# Mutating a minibinder against the ribonuclease VapC

The starting design is a helical minibinder of 91 residues that lays a loop and two helices against its target, the bacterial ribonuclease VapC. All structures and binding outcomes here are computed, and none has been measured.

Target sequence: MICYLDTSALVKLYVREPGSEMVRKLVDEASVVATSKVAYPEARAALARGFRDGLLEEKDYRQVVVALQNDWPRYLVLEVSDSLAWLAGELAEKHRLRGFDAIHLAAALTLKTQVKGRVVAACFDDRLWEALCAVDLEVVPEVKPSLLLSG

Starting binder: MRPARRIRNPRLKEALKRELAELQAALAELRARGPDDEDGSFLRISPAIIDNDNFDVDDFLAVAEVYFKSSPELYDRLRAAAERLAAEELR

Modelled complex:
């Protein structure tokens, strides 16, 4: 199975937080782990914010950044081509998404439509999660993320 | 569901990584001569993807078929190499 991780799911591989075990299980089952090129700067920004806010000690922060950088070559990375950017623009309007969320939706949808085989998307942002479901992707978690993490 | 086809032998993994890298270089030469062929170029595939613990030849080839869709001959060469190495793994 091929899995696609948006940034909310990708970060859970590197910091221990609610949903991390679910993402680890998905990745352990996947033969190919895919994400968008924009996920790298998004993940780096999220890790830096966690460090600035005191949620990560400096040693742990630096180790996590190195781990992400070492893993990055092992991911199937979707580039933000002109065609993908145009699609993301249409999806942002249709699904009321921010630009980077629309890029993730376009990437996951493009992967699903072009690659033969099972594609599973993972996302923990409610709005992007709903959009992924609306385009008939198989999505993890199977319920709205805010409902899963509130209980 | 099809059974997973693995390549676990490090020597066979390295052979597949070399073949992928050579065919990617050949594709890059064709793209330089045909500037509008951007289909499949939206995927970045590193040979390091073959090192994944749960690597599956059929999922790999499904992704590679998209990556090489502008040059099906190069995909056919990659598929033939992968099929040959997967068969060798079973010996």
């Amino acid at each position: 199975m091929i899995c696609y991780l948006d940034t909310s799911a990708l970060v859970k591989l590197y910091v221990r937080e609610p949903g991390s075990e679910m993402v680890r299980k998905l990745v352990d089952e996947a033969s190919v782990v895919a994400t968008s090129k924009v996920a790298y700067p998004e993940a780096r920004a999220a890790l830096a914010r966690g460090f600035r806010d005191g949620l990560l000690e400096e040693k742990d922060y630096r180790q996590v950044v190195v781990a992400l950088q070492n893993d990055w070559p092992r991911y199937l990375v979707l580039e933000v081509s002109d065609s993908l950017a145009w699609l993301a623009g249409e999806l942002a309007e249709k699904h009321r998404l921010r630009g980077f969320d629309a890029i993730h939706l376009a990437a996951a949808l493009t992967l699903k439509t072009q690659v033969k085989g099972r594609v599973v998307a993972a996302c923990f942002d409610d709005r992007l999660w709903e959009a992924l479901c609306a385009v008939d992707l198989e999505v993890v978690p199977e319920v709205k993320p805010s409902l899963l993490l509130s209980g | 569901m099809r059974p997973a086809r693995r390549i676990r032998n490090p020597r066979l993994k390295e052979a597949l990584k070399r073949e992928l890298a050579e065919l990617q270089a050949a594709l890059a030469e064709l793209r330089a001569r045909g500037p509008d062929d951007e289909d499949g170029s939206f995927l970045r595939i590193s040979p390091a993807i073959i090192d994944n613990d749960n690597f599956d030849v059929d999922d790999f080839l499904a992704v590679a078929e998209v990556y090489f869709k502008s040059s099906p001959e190069l995909y056919d060469r990659l598929r033939a190499a992968a099929e040959r190495l997967a068969a060798e793994e079973l010996r």

The binder's loop runs along a target strand, with Phe42 and Arg44 pairing backbone to backbone with target Glu79 and Val77. Binder Leu43, Ile45, Ile49 and Val63 gather around target Leu76. From helix 3, Asp59 hydrogen-bonds to target Met1 and Ser31, and Glu65 forms a salt bridge with target Lys116. This design is our first baseline, and a mutant takes over that role only if predicted to bind better.

## S46L/A48Q/D59V

Binder Ser46 grazes target Pro73, and Ala48 rests on Pro73 and Arg74. Asp59 lies against target Ile2 while bonding to Ser31 and the Met1 backbone.

For this mutant, predicted association is strongly disfavored relative to the baseline, and no reliable pose emerges. Valine cannot make aspartate's side-chain hydrogen bonds, but any of the three mutations could be responsible.

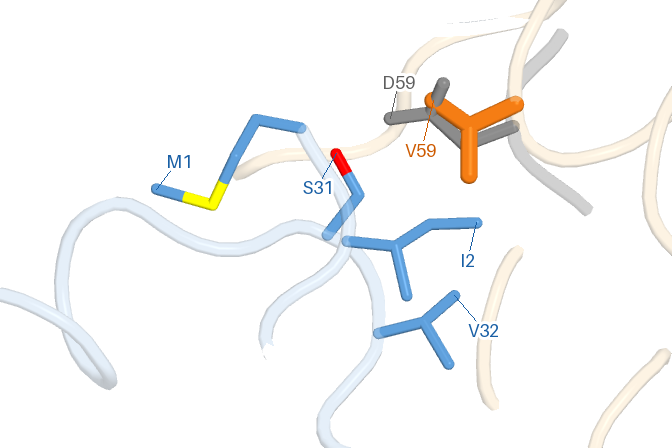
D59V beside target Met1, Ile2, Ser31 and Val32, with the old side chain gray, the new one orange and target residues blue. The close-ups each come from a single predicted structure, whose polar contacts are dashed; the discussion ignores those that don't recur across predictions.

## K69R

Lys69, just past the binder's helix 3, hydrogen-bonds to target Gln114.

Compared with the baseline, K69R shows essentially no change in predicted affinity, so lysine stays. Arginine makes the same bond, suggesting that either long, basic donor serves.

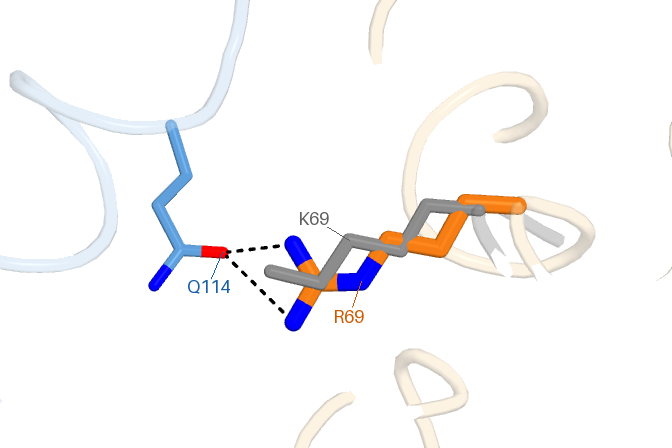
K69R beside target Gln114.

## F42R/D59W/V63Y

The binder's Phe42 lies against target Leu78, Thr110 and Gln114. Asp59 holds target Met1 and Ser31, and Val63 touches target Leu76.

With these mutations, the modelled complex appears far less stable than the baseline and has no dependable pose. Two large aromatics on helix 3 may crowd the interface, though their effect cannot be separated from that of F42R.

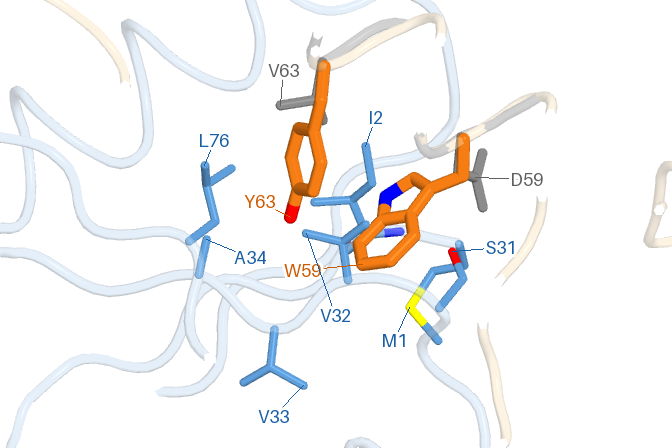
D59W and V63Y overlaid on the baseline pose, near target Met1, Ser31, Val32 and Leu76.

## I45F/D51L/A62W

Binder Ile45 contacts target Leu76, Asp51 in helix 2 skims target Arg74, and Ala62 in helix 3 meets target Lys116.

The mutations likely leave the binder neither tighter nor looser in the prediction, and they are not kept. Phe45 retains Leu76, Leu51 settles against Arg74, and Trp62 covers target Lys116 and Gly117. Binder Ile49, however, leaves target Val32, so gains and losses may cancel.

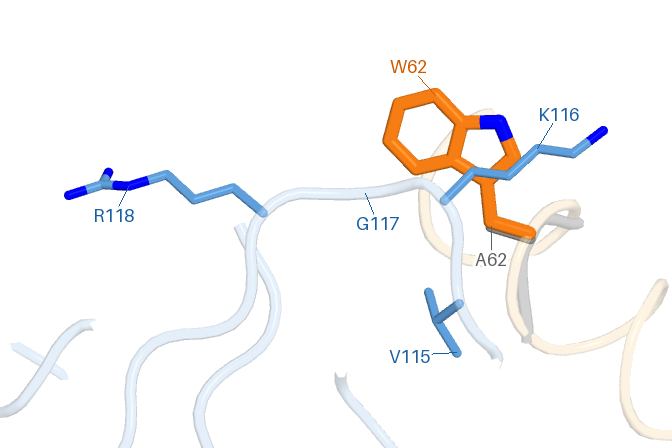
A62W beside target Val115, Lys116, Gly117 and Arg118.

## S46Y

Ser46, in the binder loop leading into helix 2, only brushes target Pro73.

The predicted effect of S46Y is to reduce binding relative to the baseline. The pose is too uncertain to read contacts from, but a plausible inference is that this spot has no room for a ring.

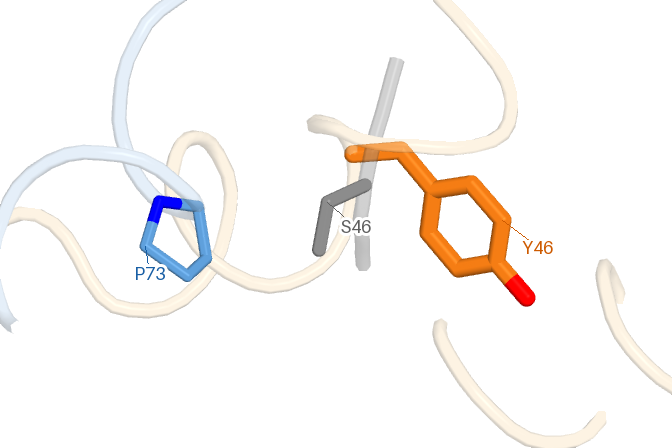
S46Y overlaid on the baseline pose, beside target Pro73.

## I49M/N52Q/E83D

Ile49 in the binder's helix 2 touches target Val32 and Leu76, and Asn52 in the next loop bonds to the target's Ser31 backbone. Glu83 in helix 4 has no lasting target contact.

Given these mutations, the model expects improved binding, and the mutant becomes the baseline. Met49 keeps Val32, while Gln52 lies against Ser31 and bonds to the target's Ala30 backbone. Elsewhere, binder Ser46 gains a hydrogen bond to the target's Pro73 backbone and Val63 reaches Val32, though Ile45 leaves Leu76. Flexible, unbranched methionine may let the interface reseat, but this mutant alone cannot assign the credit.

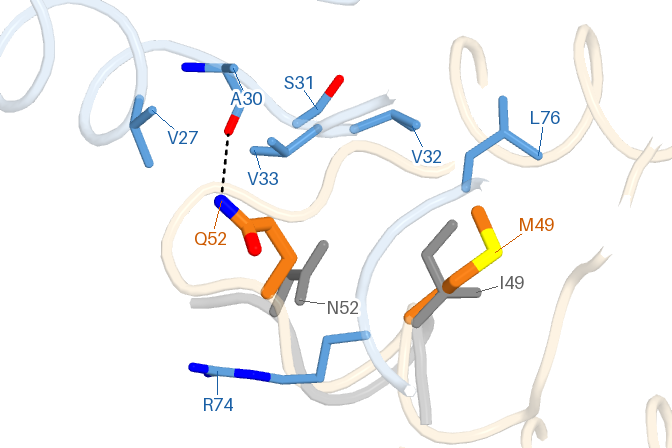
N52Q and I49M near target Ala30, Ser31, Val32 and Leu76.

## F42D

Binder Phe42 pairs its backbone with target Glu79 and leans on target Leu78, Thr110 and Gln114.

With F42D, predicted association is strongly favored over the baseline, and the mutation is carried forward. Asp42 preserves the backbone pairing and hydrogen-bonds to target Ser81. The ring's packing disappears, as does the bond from binder Lys69 to Gln114. A smaller residue may let the loop lie more comfortably along the strand, perhaps helped by the new polar contact.

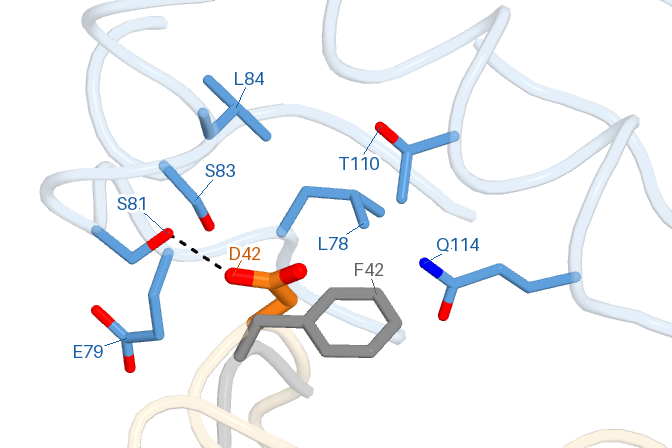
F42D among target Leu78, Glu79, Ser81, Thr110 and Gln114.

## S46N

Binder Ser46 now hydrogen-bonds to the backbone of target Pro73.

Against the baseline, S46N shows a loss of predicted affinity. Asn46 touches Pro73 without that bond, and binder Arg44 loses its bonds to the target's Trp72 and Tyr75 backbones, despite gaining a salt bridge to Glu79. Binder Met49 shifts from target Val32 to Arg74 and Leu76. Even a modestly larger side chain seems to unseat the loop.

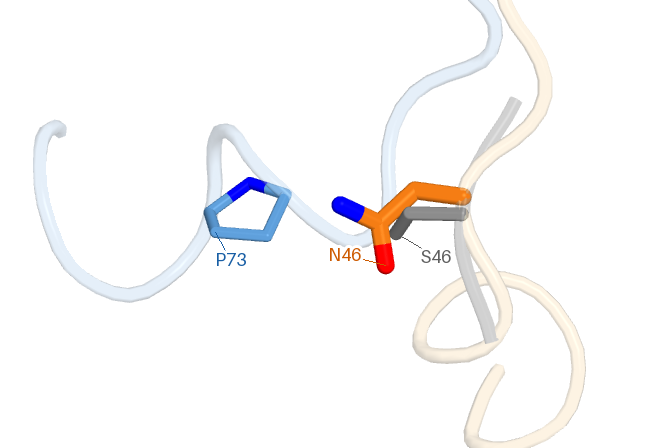
S46N beside target Pro73.

## S41R/F55L/A81E

Binder loop residues Ser41 and Phe55 make glancing contact with target Glu79 and Ser31, respectively. Ala81 in helix 4 has no steady partner on the target.

Carrying these mutations, the computed complex appears much less stable than the baseline. The contacts are essentially unchanged and do not explain the drop. An effect on the binder's own fold is possible.

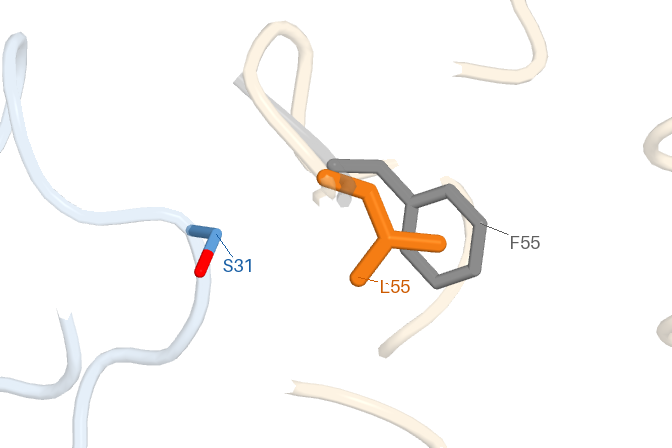
F55L beside target Ser31.

## E38R/D42I/N54Y

All three positions lie in binder loops. Glu38 makes no regular target contact, Asp42 bonds to target Glu79 and Ser81, and Asn54 bonds to the target's Glu29 backbone.

This mutant is predicted to be neither tighter nor looser, so the baseline stands. Ile42 keeps the backbone pairing without the Ser81 bond, Tyr54 moves onto target Ala30 and Ser31, and Arg38 finds no partner. Unless the other mutations compensate, the benefit of F42D may owe more to removing the ring than to adding the hydrogen bond.

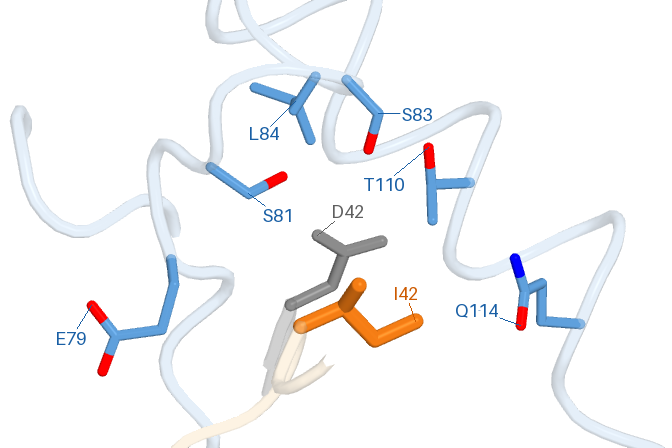
D42I among target Glu79, Ser81, Thr110 and Gln114.

## D42F/M49I/Y75F

Binder Asp42 bonds to target Glu79 and Ser81, and Met49 rests on target Val32. Both revert to their starting residues, while the binder's Tyr75, in helix 4 without steady target contact, loses its hydroxyl.

The computed effect is to reduce binding relative to the baseline. Phe42 returns to target Thr110 and Gln114, Ile49 sits on target Leu76 instead of Val32, and binder Ser46 loses its bond to target Pro73. This fits an undoing of the earlier gains, although each mutation's share is unknown.

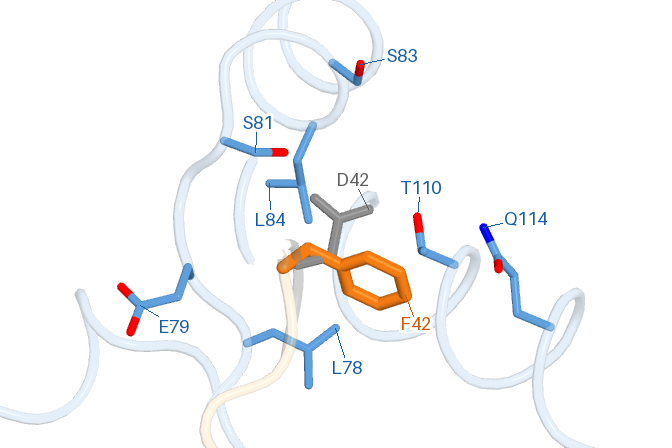
D42F among target Leu78, Glu79, Ser81, Thr110 and Gln114.

## F55I

Phe55, in the binder loop before helix 3, scarcely reaches target Ser31.

Given F55I, the model expects diminished binding. Ile55 grazes target Ser31 and Val32, while binder Gln52 comes off Ser31 and Asn54 loses its bond to the target's Glu29 backbone. The ring may support this loop from within the binder, which would also fit the loss in the mutant containing F55L.

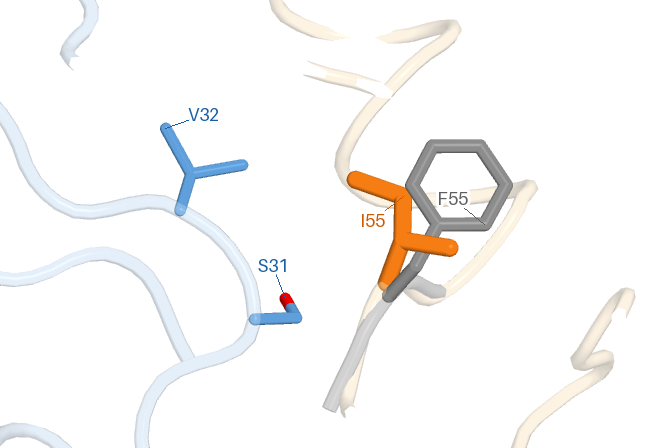
F55I beside target Ser31 and Val32.

## S41R

Binder Ser41, which lightly touches target Glu79, now changes on its own.

For S41R, predicted association is on par with the baseline, and serine stays. Arg41 makes no persistent target contact. Suspicion for the S41R/F55L/A81E result therefore shifts toward F55L, A81E or the combination.

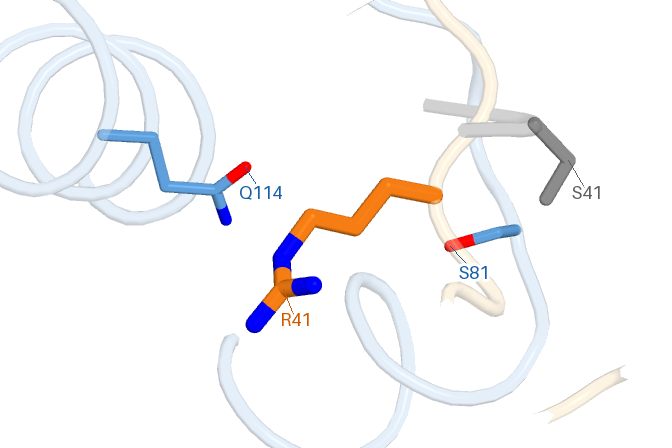
S41R with target Ser81 and Gln114.

## E19A

Glu19 sits in the binder's helix 1 and has no steady contact with the target.

Compared with the baseline, E19A shows no appreciable change in predicted affinity and is not kept. Alanine finds no partner either, as one would expect away from the interface.

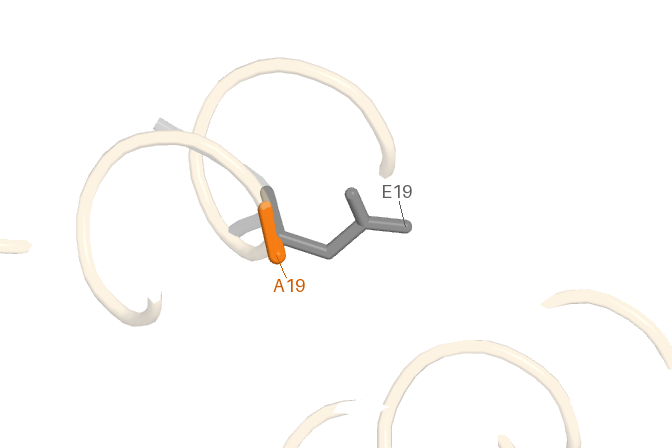
E19A, with no target residue close enough to draw.

## S46Y/A62M/E65Q

Binder Ser46 bonds to the target's Pro73 backbone. On helix 3, Ala62 touches target Lys116 and Glu65 pairs with its charge.

With these mutations, the modelled complex appears less stable than the baseline. Met62 spreads over target Ile2, Val115, Lys116 and Gly117, but neutral Gln65 gives up the salt bridge. Tyr46 touches Pro73 without bonding, and binder Arg44 again trades its bonds to target Trp72 and Tyr75 for a salt bridge to Glu79. The resemblance to S46N implicates position 46, though the lost charge may contribute.

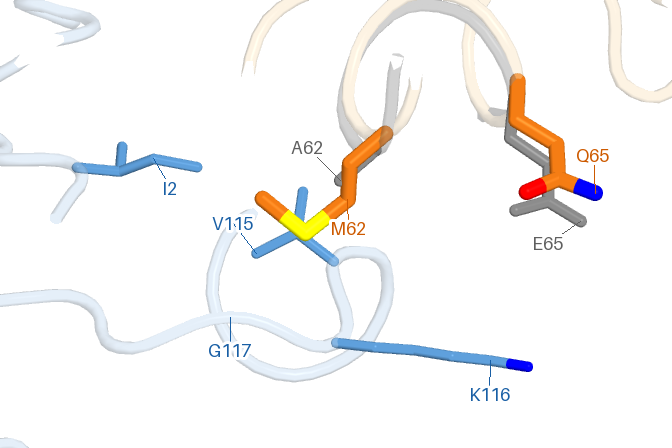
A62M and E65Q near target Ile2, Val115, Lys116 and Gly117.

## Q52N

Binder Gln52, lying against target Ser31, returns to the shorter asparagine.

Q52N likely makes the binder neither tighter nor looser in the model, so glutamine remains. Asn52 only skims target Ser31 and Arg74, while binder Met49 adds contacts with target Arg74 and Leu76. Glutamine thus seems dispensable, which points to I49M for the gain from I49M/N52Q/E83D, although no mutant isolates it.

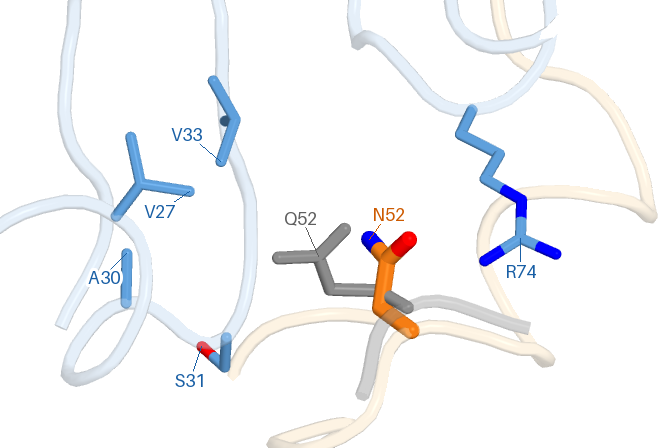
Q52N near target Ala30, Ser31 and Arg74.

## The final design: F42D/I49M/N52Q/E83D

The best design combines I49M/N52Q/E83D with F42D. It is predicted to bind far better than the start, with a confidently modelled interface.

Final binder: MRPARRIRNPRLKEALKRELAELQAALAELRARGPDDEDGSDLRISPAMIDQDNFDVDDFLAVAEVYFKSSPELYDRLRAAADRLAAEELR

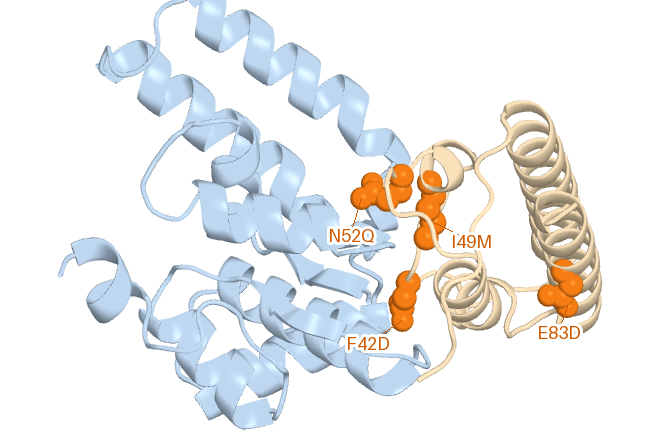
The final complex, with the target pale blue, the binder pale orange and the side chains that differ from the start as orange spheres.

The predictions favor a binder whose loop pairs with the target backbone at Val77 and Glu79, with Arg44 also bonding to the target's Trp72 and Tyr75 backbones. Nonpolar binder residues Leu43, Met49 and Val63 cover the target patch of Val32, Leu76 and Leu78. Binder Asp59 and Glu65 supply polar anchors at target Met1, Ser31 and Lys116, and look worth keeping, though neither is tested alone.

At binder position 42, the predictions favor aspartate over phenylalanine, and isoleucine appears tolerable. They favor a small hydrogen-bonding serine at 46 and phenylalanine at 55, despite that ring's minimal target contact. They argue against enlarging residue 46 or making residue 55 aliphatic, and the mutants with extra bulk at 62 bring no net gain. In these models, VapC seems to reward well-seated loops more than added side-chain packing.